# Reshaping a nanobody against a NifU domain protein

A proline lies at the heart of this binding site, in a loop flanked by helices and followed by two aspartates. The target is a nitrogen-fixing NifU domain-containing protein from Acidobacteriaceae, and the binder is a nanobody. Every structure and binding outcome here is predicted rather than measured.

Target sequence: MAASAVVIESIGENQSASAASPQPRKPSEFKVQTDRVEKLAARLEQANDPETRATALELVQSVIELHGAALQALIDRCIATEEGERILNEALQDDLVSSMFLLHNLHPDDLETRVLRGIESVRPYLQEHGGDCELAGLDNGIVRLRLHGNCGSCPSSSLTLKNAVEEALFQAAPDIKEIIAENSAAKPATSNLVMIQ

Starting nanobody: EVQLVESGGGLVQAGGSLRLSCAASGSISRYSRNRWYRQAPGKQRELVASISYTRTTYYVDSVKGRFTISRDNAENTLYLQMNSLKPEDTAVYYCWDSRNGLTGIEYWGQGTQVTVSS

In silico complex, binder last:
Amino acid sequence: MAASAVVIESIGENQSASAASPQPRKPSEFKVQTDRVEKLAARLEQANDPETRATALELVQSVIELHGAALQALIDRCIATEEGERILNEALQDDLVSSMFLLHNLHPDDLETRVLRGIESVRPYLQEHGGDCELAGLDNGIVRLRLHGNCGSCPSSSLTLKNAVEEALFQAAPDIKEIIAENSAAKPATSNLVMIQ
Amino acid sequence: EVQLVESGGGLVQAGGSLRLSCAASGSISRYSRNRWYRQAPGKQRELVASISYTRTTYYVDSVKGRFTISRDNAENTLYLQMNSLKPEDTAVYYCWDSRNGLTGIEYWGQGTQVTVSS
């Protein structure tokens, strides 16, 4: 989709440099459908007639906006009460619902919060294996992690732990574009965020 | 078009409590995300707590169980209740607002000083 192509691609794409992943994540129904939408949008952008191309892309954008407006109206009714807020938060545990909220930029939690929760979810597993990780930086959908202990020293242990971290992060934040892992000795708590520009 | 004004800071002895308020003026968004940050002398600004428009919360480990973030949508006000204060909590505290939806615009308050004496 022209207006949301970056967001759709982010949400539906696993960007880990994980050719070595032993158990690749199965594509969700949402990713399958957004991949199809992205292919069709790309074909529209290749149309030779500029007026037809512009009209088709405007139609697609208008349909997206109509659905977004309906979703906002539904959200407004949910957040009018504490019970509605609870139900909405429970519904967001569903990957399809969460992905639709992300598509329309309506998800209650931003990317950083979802990444931090993903790290917290995998930390017990890392600590059982003598490792840990922390968020070193986040910019433009690129997550930089600092790995400690066994995560950075033994190749076979490091690969397994890296895959577990990546799976947890993509589960919590499917709109991540890229995860960059850095091995670290004991590093000061000062964060100089590493920017990929 | 949104201005954020913090209040409620001051000097307090260790173990004491303070309640910070952040009043927002201008256009109100039901979908705002809100945070409190703090910056101690000579240190970088750090996240303290966040609250989403569905009132889900996140706290950094150093304040969990002691601080509570909340917001009052009718009064357009964000709060930070700080209990069991420690000298390490001494900092300038800033409120932060980010709009959901298509814009993603961020607004910062001017800050309020919190000083915790031993």

Numbering is sequential along each chain. Substitutions are always in the nanobody, and the residues they contact are the target's. Each step is compared with the working design, the best so far, and only improvements are carried forward.

## Step 1: Ser52Trp

Ser52, in CDR2, rests against the target's loop proline, Pro108. The tryptophan variant is predicted to bind far less strongly than the working design. No reliable complex emerges, probably because the bulky indole cannot fit beside the loop.

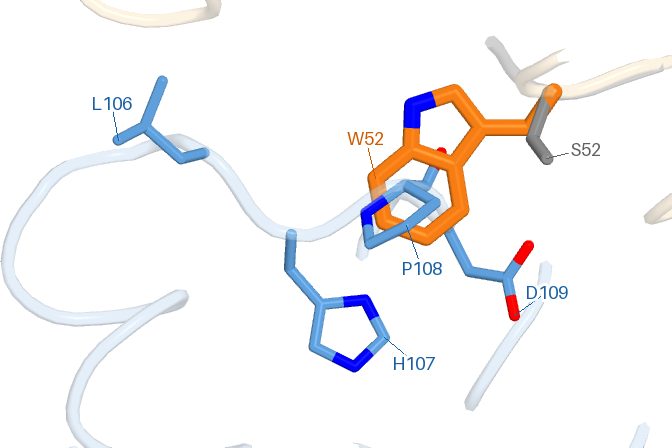
Ser52Trp overlaid on the earlier pose near Pro108 and Asp109, with the old side chain gray, the new one orange and target residues blue. In every panel, a dashed line is a polar contact in that particular model; the description keeps to bonds found in a majority of the models.

## Step 2: Ser52Ala

Alanine removes the hydroxyl from the same serine beside Pro108. Predicted binding strength is far lower, and the pose is again uncertain. Since alanine should fit easily, the position seems to need polarity as well as modest size.

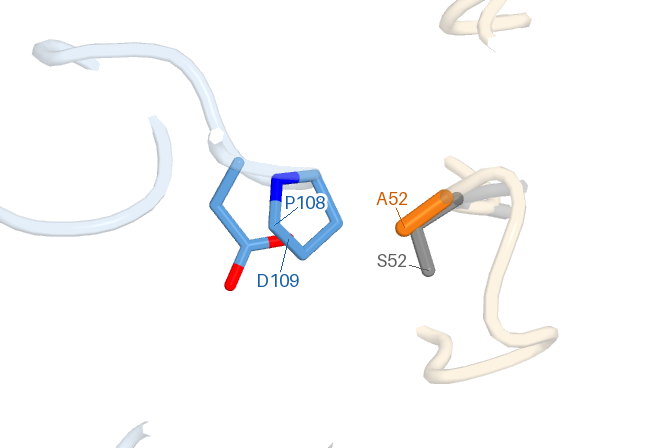
Ser52Ala beside target Pro108 and Asp109.

## Step 3: Tyr31Thr/Tyr58Trp

Tyr31, in CDR1, packs against Gln72, Ile75 and Leu106 and hydrogen-bonds to Asp76 and the Gln72 backbone. Tyr58, in CDR2, touches Leu116. With both replaced, computed affinity roughly matches the working design.

Thr31 only grazes the target, while Trp58 contacts Thr113 and Leu116 and hydrogen-bonds to Glu120. A gain may offset a loss, or Tyr31 may contribute little.

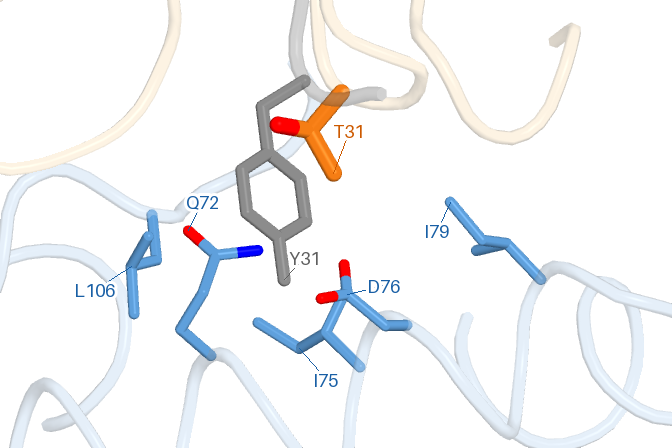
Tyr31Thr near target Gln72, Ile75, Asp76 and Leu106.

## Step 4: Tyr53Val/Asn100Asp

Tyr53, in CDR2, lies against Ile75, Ile79, Leu106 and Pro108 and hydrogen-bonds to the Leu106 backbone. Asn100, in CDR3, brushes target residues 105 to 107. The predicted binding of this pair is greatly weakened, with no dependable pose. Valine probably cannot span the hydrophobic patch, although the new negative charge could also contribute.

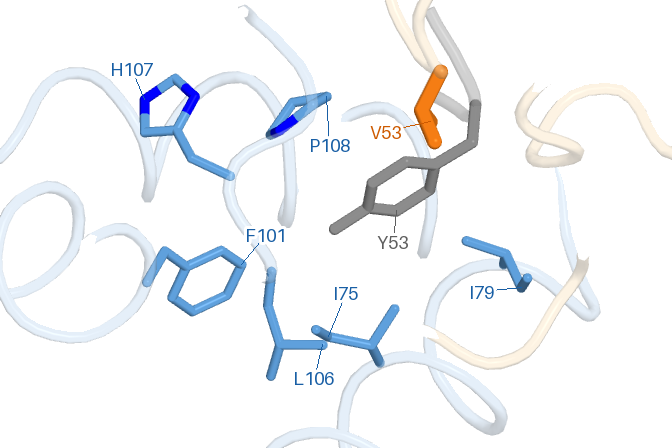
Tyr53Val near target Ile75, Ile79, Leu106 and Pro108.

## Step 5: Tyr58Phe

This substitution removes the hydroxyl from the ring touching Leu116. For predicted binding, it is beneficial, and Phe58 enters the working design.

The ring now packs against Leu116, Arg117 and Glu120, and the nanobody's Arg35 gains a hydrogen bond to Thr113. A fully nonpolar side chain may settle better on this helix, where even charged residues offer hydrocarbon stems.

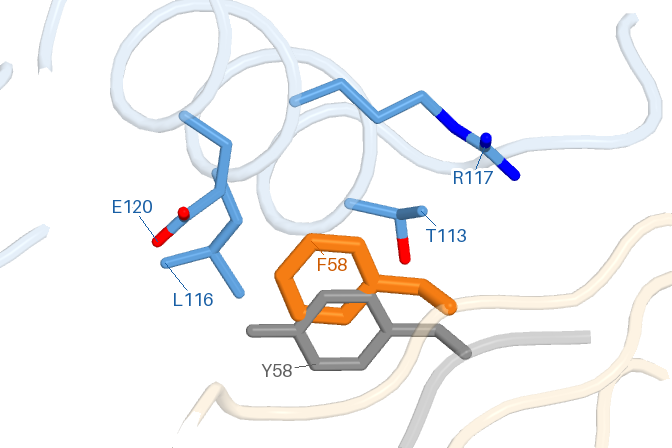
Tyr58Phe beside target Leu116, Arg117 and Glu120.

## Step 6: Tyr53Arg/Thr54Gly

Tyr53 covers the hydrophobic patch, while its neighbor Thr54 touches Pro108 and hydrogen-bonds to Asn89. Replacing both appears highly detrimental to modelled binding, and no convincing complex forms. Arginine brings charge to a nonpolar surface and glycine removes a side chain, so either could be responsible.

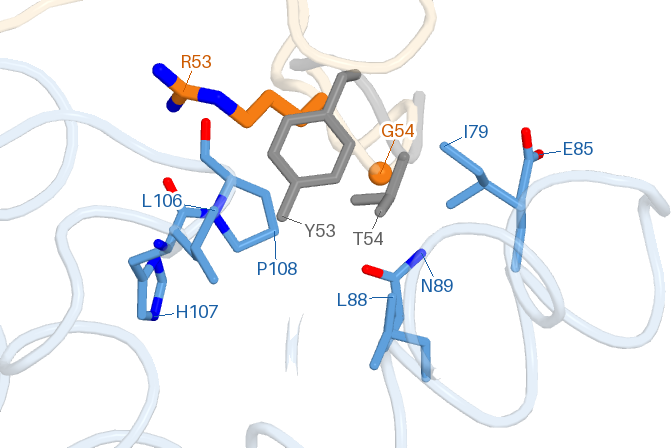
Tyr53Arg/Thr54Gly overlaid on the earlier pose near target Ile79, Asn89 and Pro108.

## Step 7: Tyr53Leu

Here Tyr53 alone changes, and the side chain facing Ile75, Ile79 and Pro108 stays hydrophobic. The variant is predicted to bind far less strongly, with no trustworthy pose. Hydrophobicity is apparently insufficient: tyrosine's flat ring, its reach or its hydrogen bond to Leu106 probably matters.

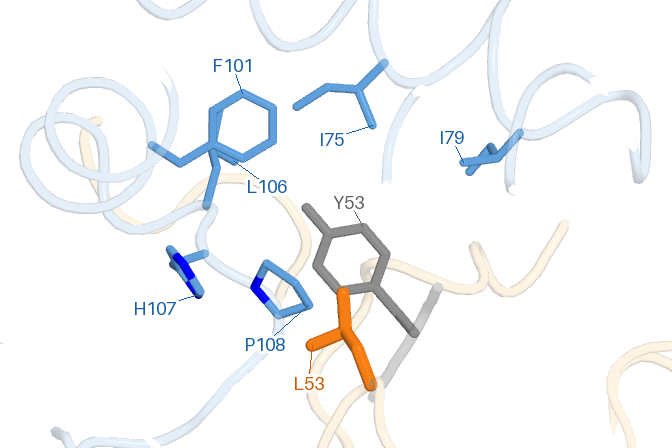
Tyr53Leu near target Ile75, Ile79, Leu106 and Pro108.

## Step 8: Ser52Thr/Thr103Ser

Ser52 touches Pro108, whereas Thr103, in CDR3, has no steady partner. Computed binding strength for the double variant is lower.

Thr52 still meets Pro108, but the nanobody's Arg35 loses Glu112 and Thr113, and its Thr57 loses Arg117. The branched threonine may nudge the interface apart, though its effect is not isolated.

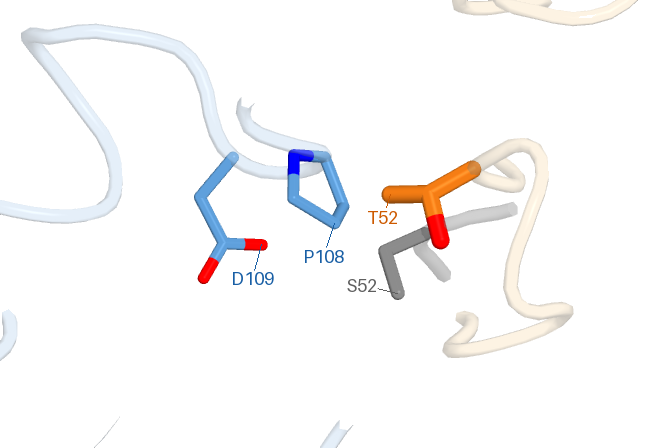
Ser52Thr beside target Pro108 and Asp109.

## Step 9: Tyr31Leu/Ser52Asn/Thr56Ser

Tyr31 lies against the Gln72 helix, Ser52 meets Pro108, and Thr56, in CDR2, touches Asn89 and hydrogen-bonds to Asp109. Predicted affinity increases, and all three substitutions are kept.

Asn52 retains Pro108 and adds a hydrogen bond to Asp109, Ser56 bonds to Arg117, and Leu31 makes only glancing contact. The rearranged polar bonds plausibly help, but no single substitution can claim the gain.

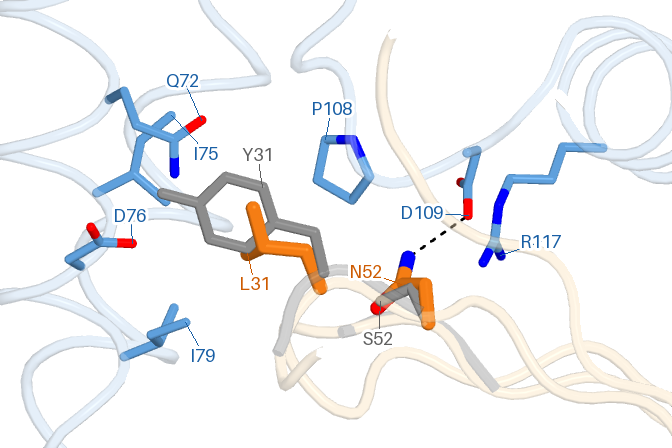
Tyr31Leu and Ser52Asn with target Gln72, Ile75, Pro108 and Asp109.

## Step 10: Phe58Leu

Phe58 lies across Leu116, Arg117 and Glu120. With leucine there, the binding prediction is essentially unchanged, so phenylalanine stays. Leu58 keeps only Leu116, suggesting that nonpolar contact with this residue is enough.

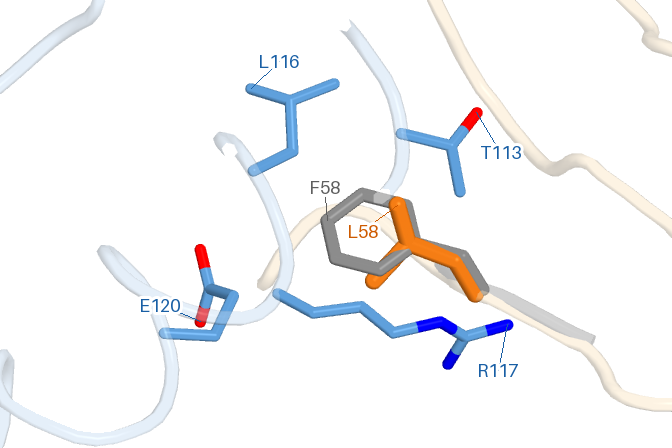
Phe58Leu beside target Leu116, Arg117 and Glu120.

## Step 11: Leu31Ile/Asn100Gly

Leu31 skims Gln72, Ile75 and Ile79, and Asn100 now hydrogen-bonds to the His107 backbone. For predicted binding, this pair is detrimental.

Ile31 packs against Gln72, Ile75 and Leu106, but Gly100 loses the hydrogen bond, and the nanobody's Arg33 trades its bond to the Pro108 backbone for bonds to Asn105. Extra packing may not repay this disturbance along the loop.

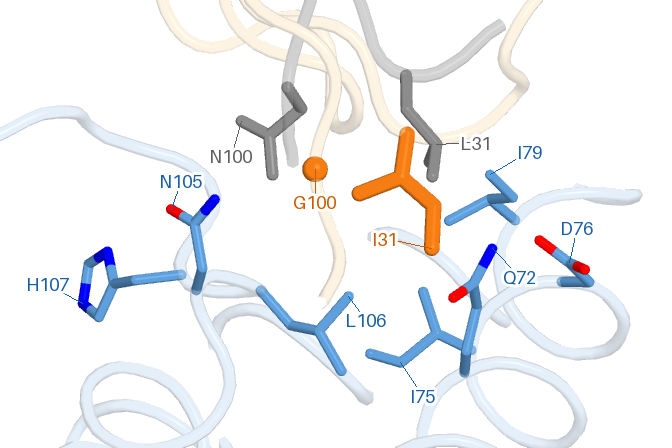
Leu31Ile/Asn100Gly near target Gln72, Ile75, Leu106 and His107.

## Step 12: Leu31Arg/Ser56Pro/Thr57Val

Leu31 touches the target lightly, while Ser56 and the backbone of Thr57 both hydrogen-bond to Arg117. The triple substitution appears severely detrimental to modelled binding, leaving no reliable pose. Proline may distort the CDR2 stretch that holds Arg117, but the other two substitutions remain possible causes.

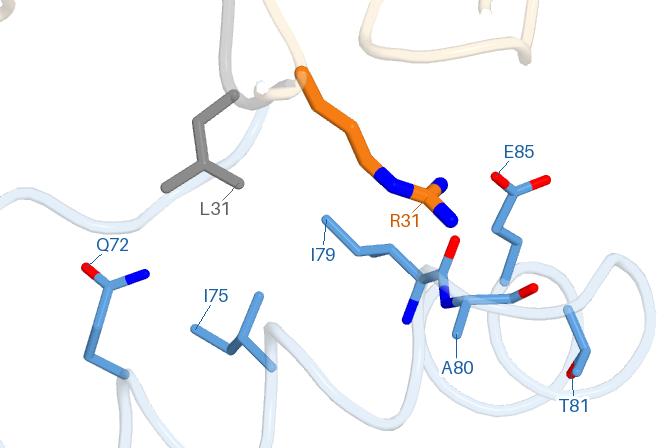
Leu31Arg overlaid on the earlier pose near target Gln72, Ile75 and Ile79.

## Step 13: Asn34Arg/Thr54Ile

Asn34, in CDR1, has no consistent target contact. Thr54 packs against Leu88, Asn89 and Pro108 and hydrogen-bonds to Asn89. The variant is predicted to bind more strongly and becomes the working design.

Ile54 gives up the hydrogen bonds but extends its packing to Glu85, and the nanobody's Arg30 gains a salt bridge to Glu85 and a bond to the Ile79 backbone. Better nonpolar filling is a plausible reason. Arg34 also lacks a steady partner, though it could act indirectly.

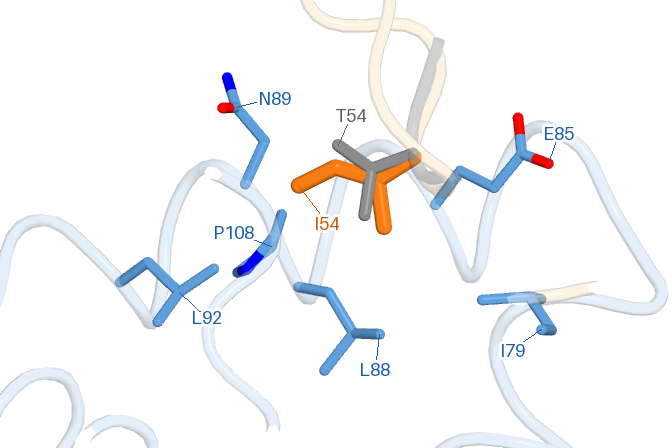
Thr54Ile among target Glu85, Leu88, Asn89 and Pro108.

## Step 14: Leu31Ile/Arg33Pro/Ile54Leu

Leu31 grazes Gln72 and Ile79, and Ile54 sits between Leu88 and Pro108. Arg33, in CDR1, hydrogen-bonds to the backbone of His107 and Pro108 and lies against Asp109 and Asp110. Predicted binding strength falls sharply when all three change.

Ile31 reaches Leu106 and Leu54 preserves the packing, but Pro33 hardly meets the loop, and the nanobody's Arg30 loses Ile79 and Glu85. Removing Arg33 is the likeliest cause, though it is not tested alone.

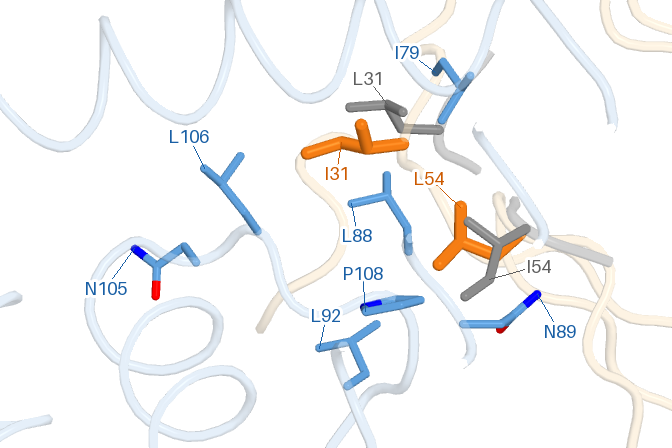
Ile54Leu and Leu31Ile near target Leu88, Asn89, Leu106 and Pro108.

## Step 15: Ser50Tyr

Ser50, in CDR2, scarcely reaches Thr113. With tyrosine here, computed affinity decreases.

Tyr50 hydrogen-bonds to Asp109 and the Pro108 backbone and packs against Asp109 and Thr113. However, the nanobody's Arg30 loses its bonds to Ile79 and Glu85, so the large ring may shift the binder at a cost elsewhere.

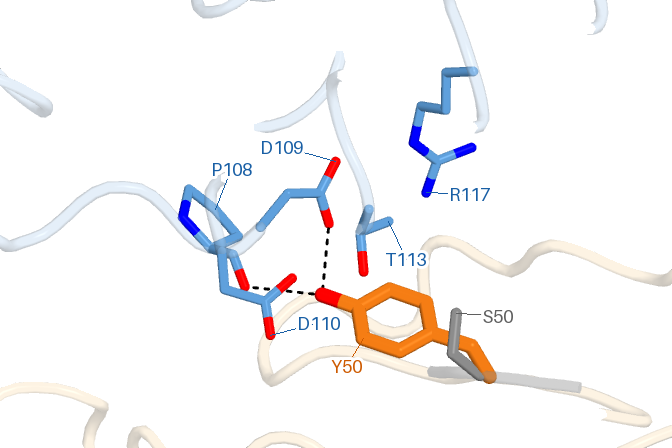
Ser50Tyr near target Pro108, Asp109 and Thr113.

## Step 16: Arg33Tyr/Asn52Ser/Asn100Gly

All three original residues hydrogen-bond to the target loop: Arg33 to the His107 and Pro108 backbone, Asn52 to Asp109, and Asn100, in this design, to the Asn105 backbone. Predicted binding is greatly weakened, and no credible complex remains. Losing several loop anchors together probably explains this.

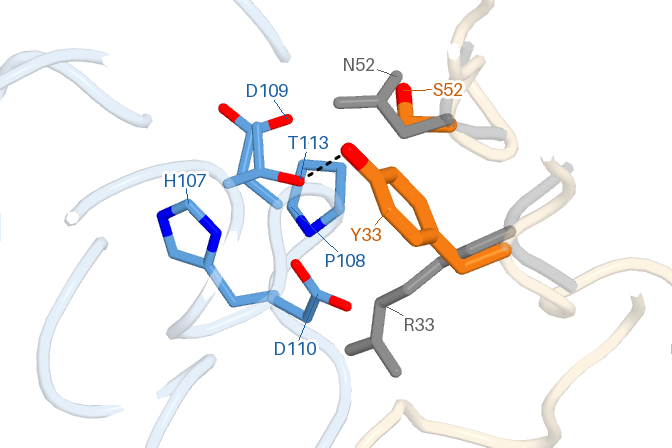
Arg33Tyr and Asn52Ser near target His107, Pro108, Asp109 and Asp110.

## What this target wants from a binder

The best design is that of step 13, carrying Tyr31Leu/Asn34Arg/Ser52Asn/Thr54Ile/Thr56Ser/Tyr58Phe. It is predicted to bind far better than the starting nanobody, with a confidently modelled interface.

Final nanobody: EVQLVESGGGLVQAGGSLRLSCAASGSISRLSRRRWYRQAPGKQRELVASINYIRSTFYVDSVKGRFTISRDNAENTLYLQMNSLKPEDTAVYYCWDSRNGLTGIEYWGQGTQVTVSS

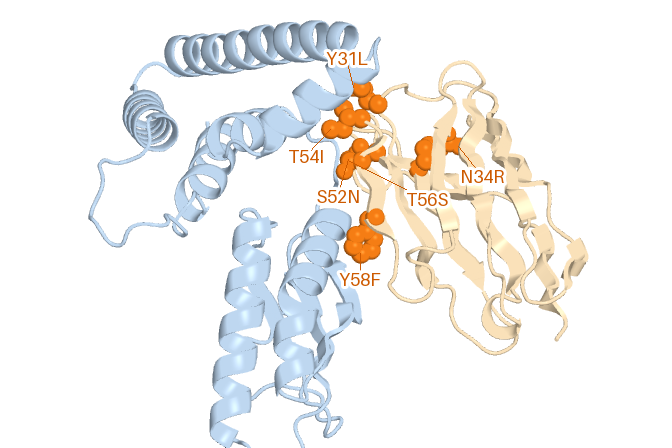
The final complex, with the target pale blue, the nanobody pale orange and the changed side chains as orange spheres.

The predictions favor a nanobody that surrounds target Pro108 with a compact polar residue at 52, tyrosine at 53 and, on less direct evidence, isoleucine at 54. Position 58 suits phenylalanine or leucine against Leu116, while position 31 can do without its aromatic ring.

Polar contacts frame this core. In the best model, nanobody Arg33 and Asn100 hold the loop backbone, and Ser56 and Thr57 hold Arg117. Nanobody Arg35 pairs with Asp110 and Glu112, and Arg30 and Arg55 with Glu85.

The predictions disfavor tryptophan or alanine at 52, replacing Tyr53, and a bulky ring at 50. Combinations that remove Arg33 or Asn100, or put proline at 56, also fare poorly. A new contact seems worthwhile only when the existing grip on the loop and its flanking helices survives.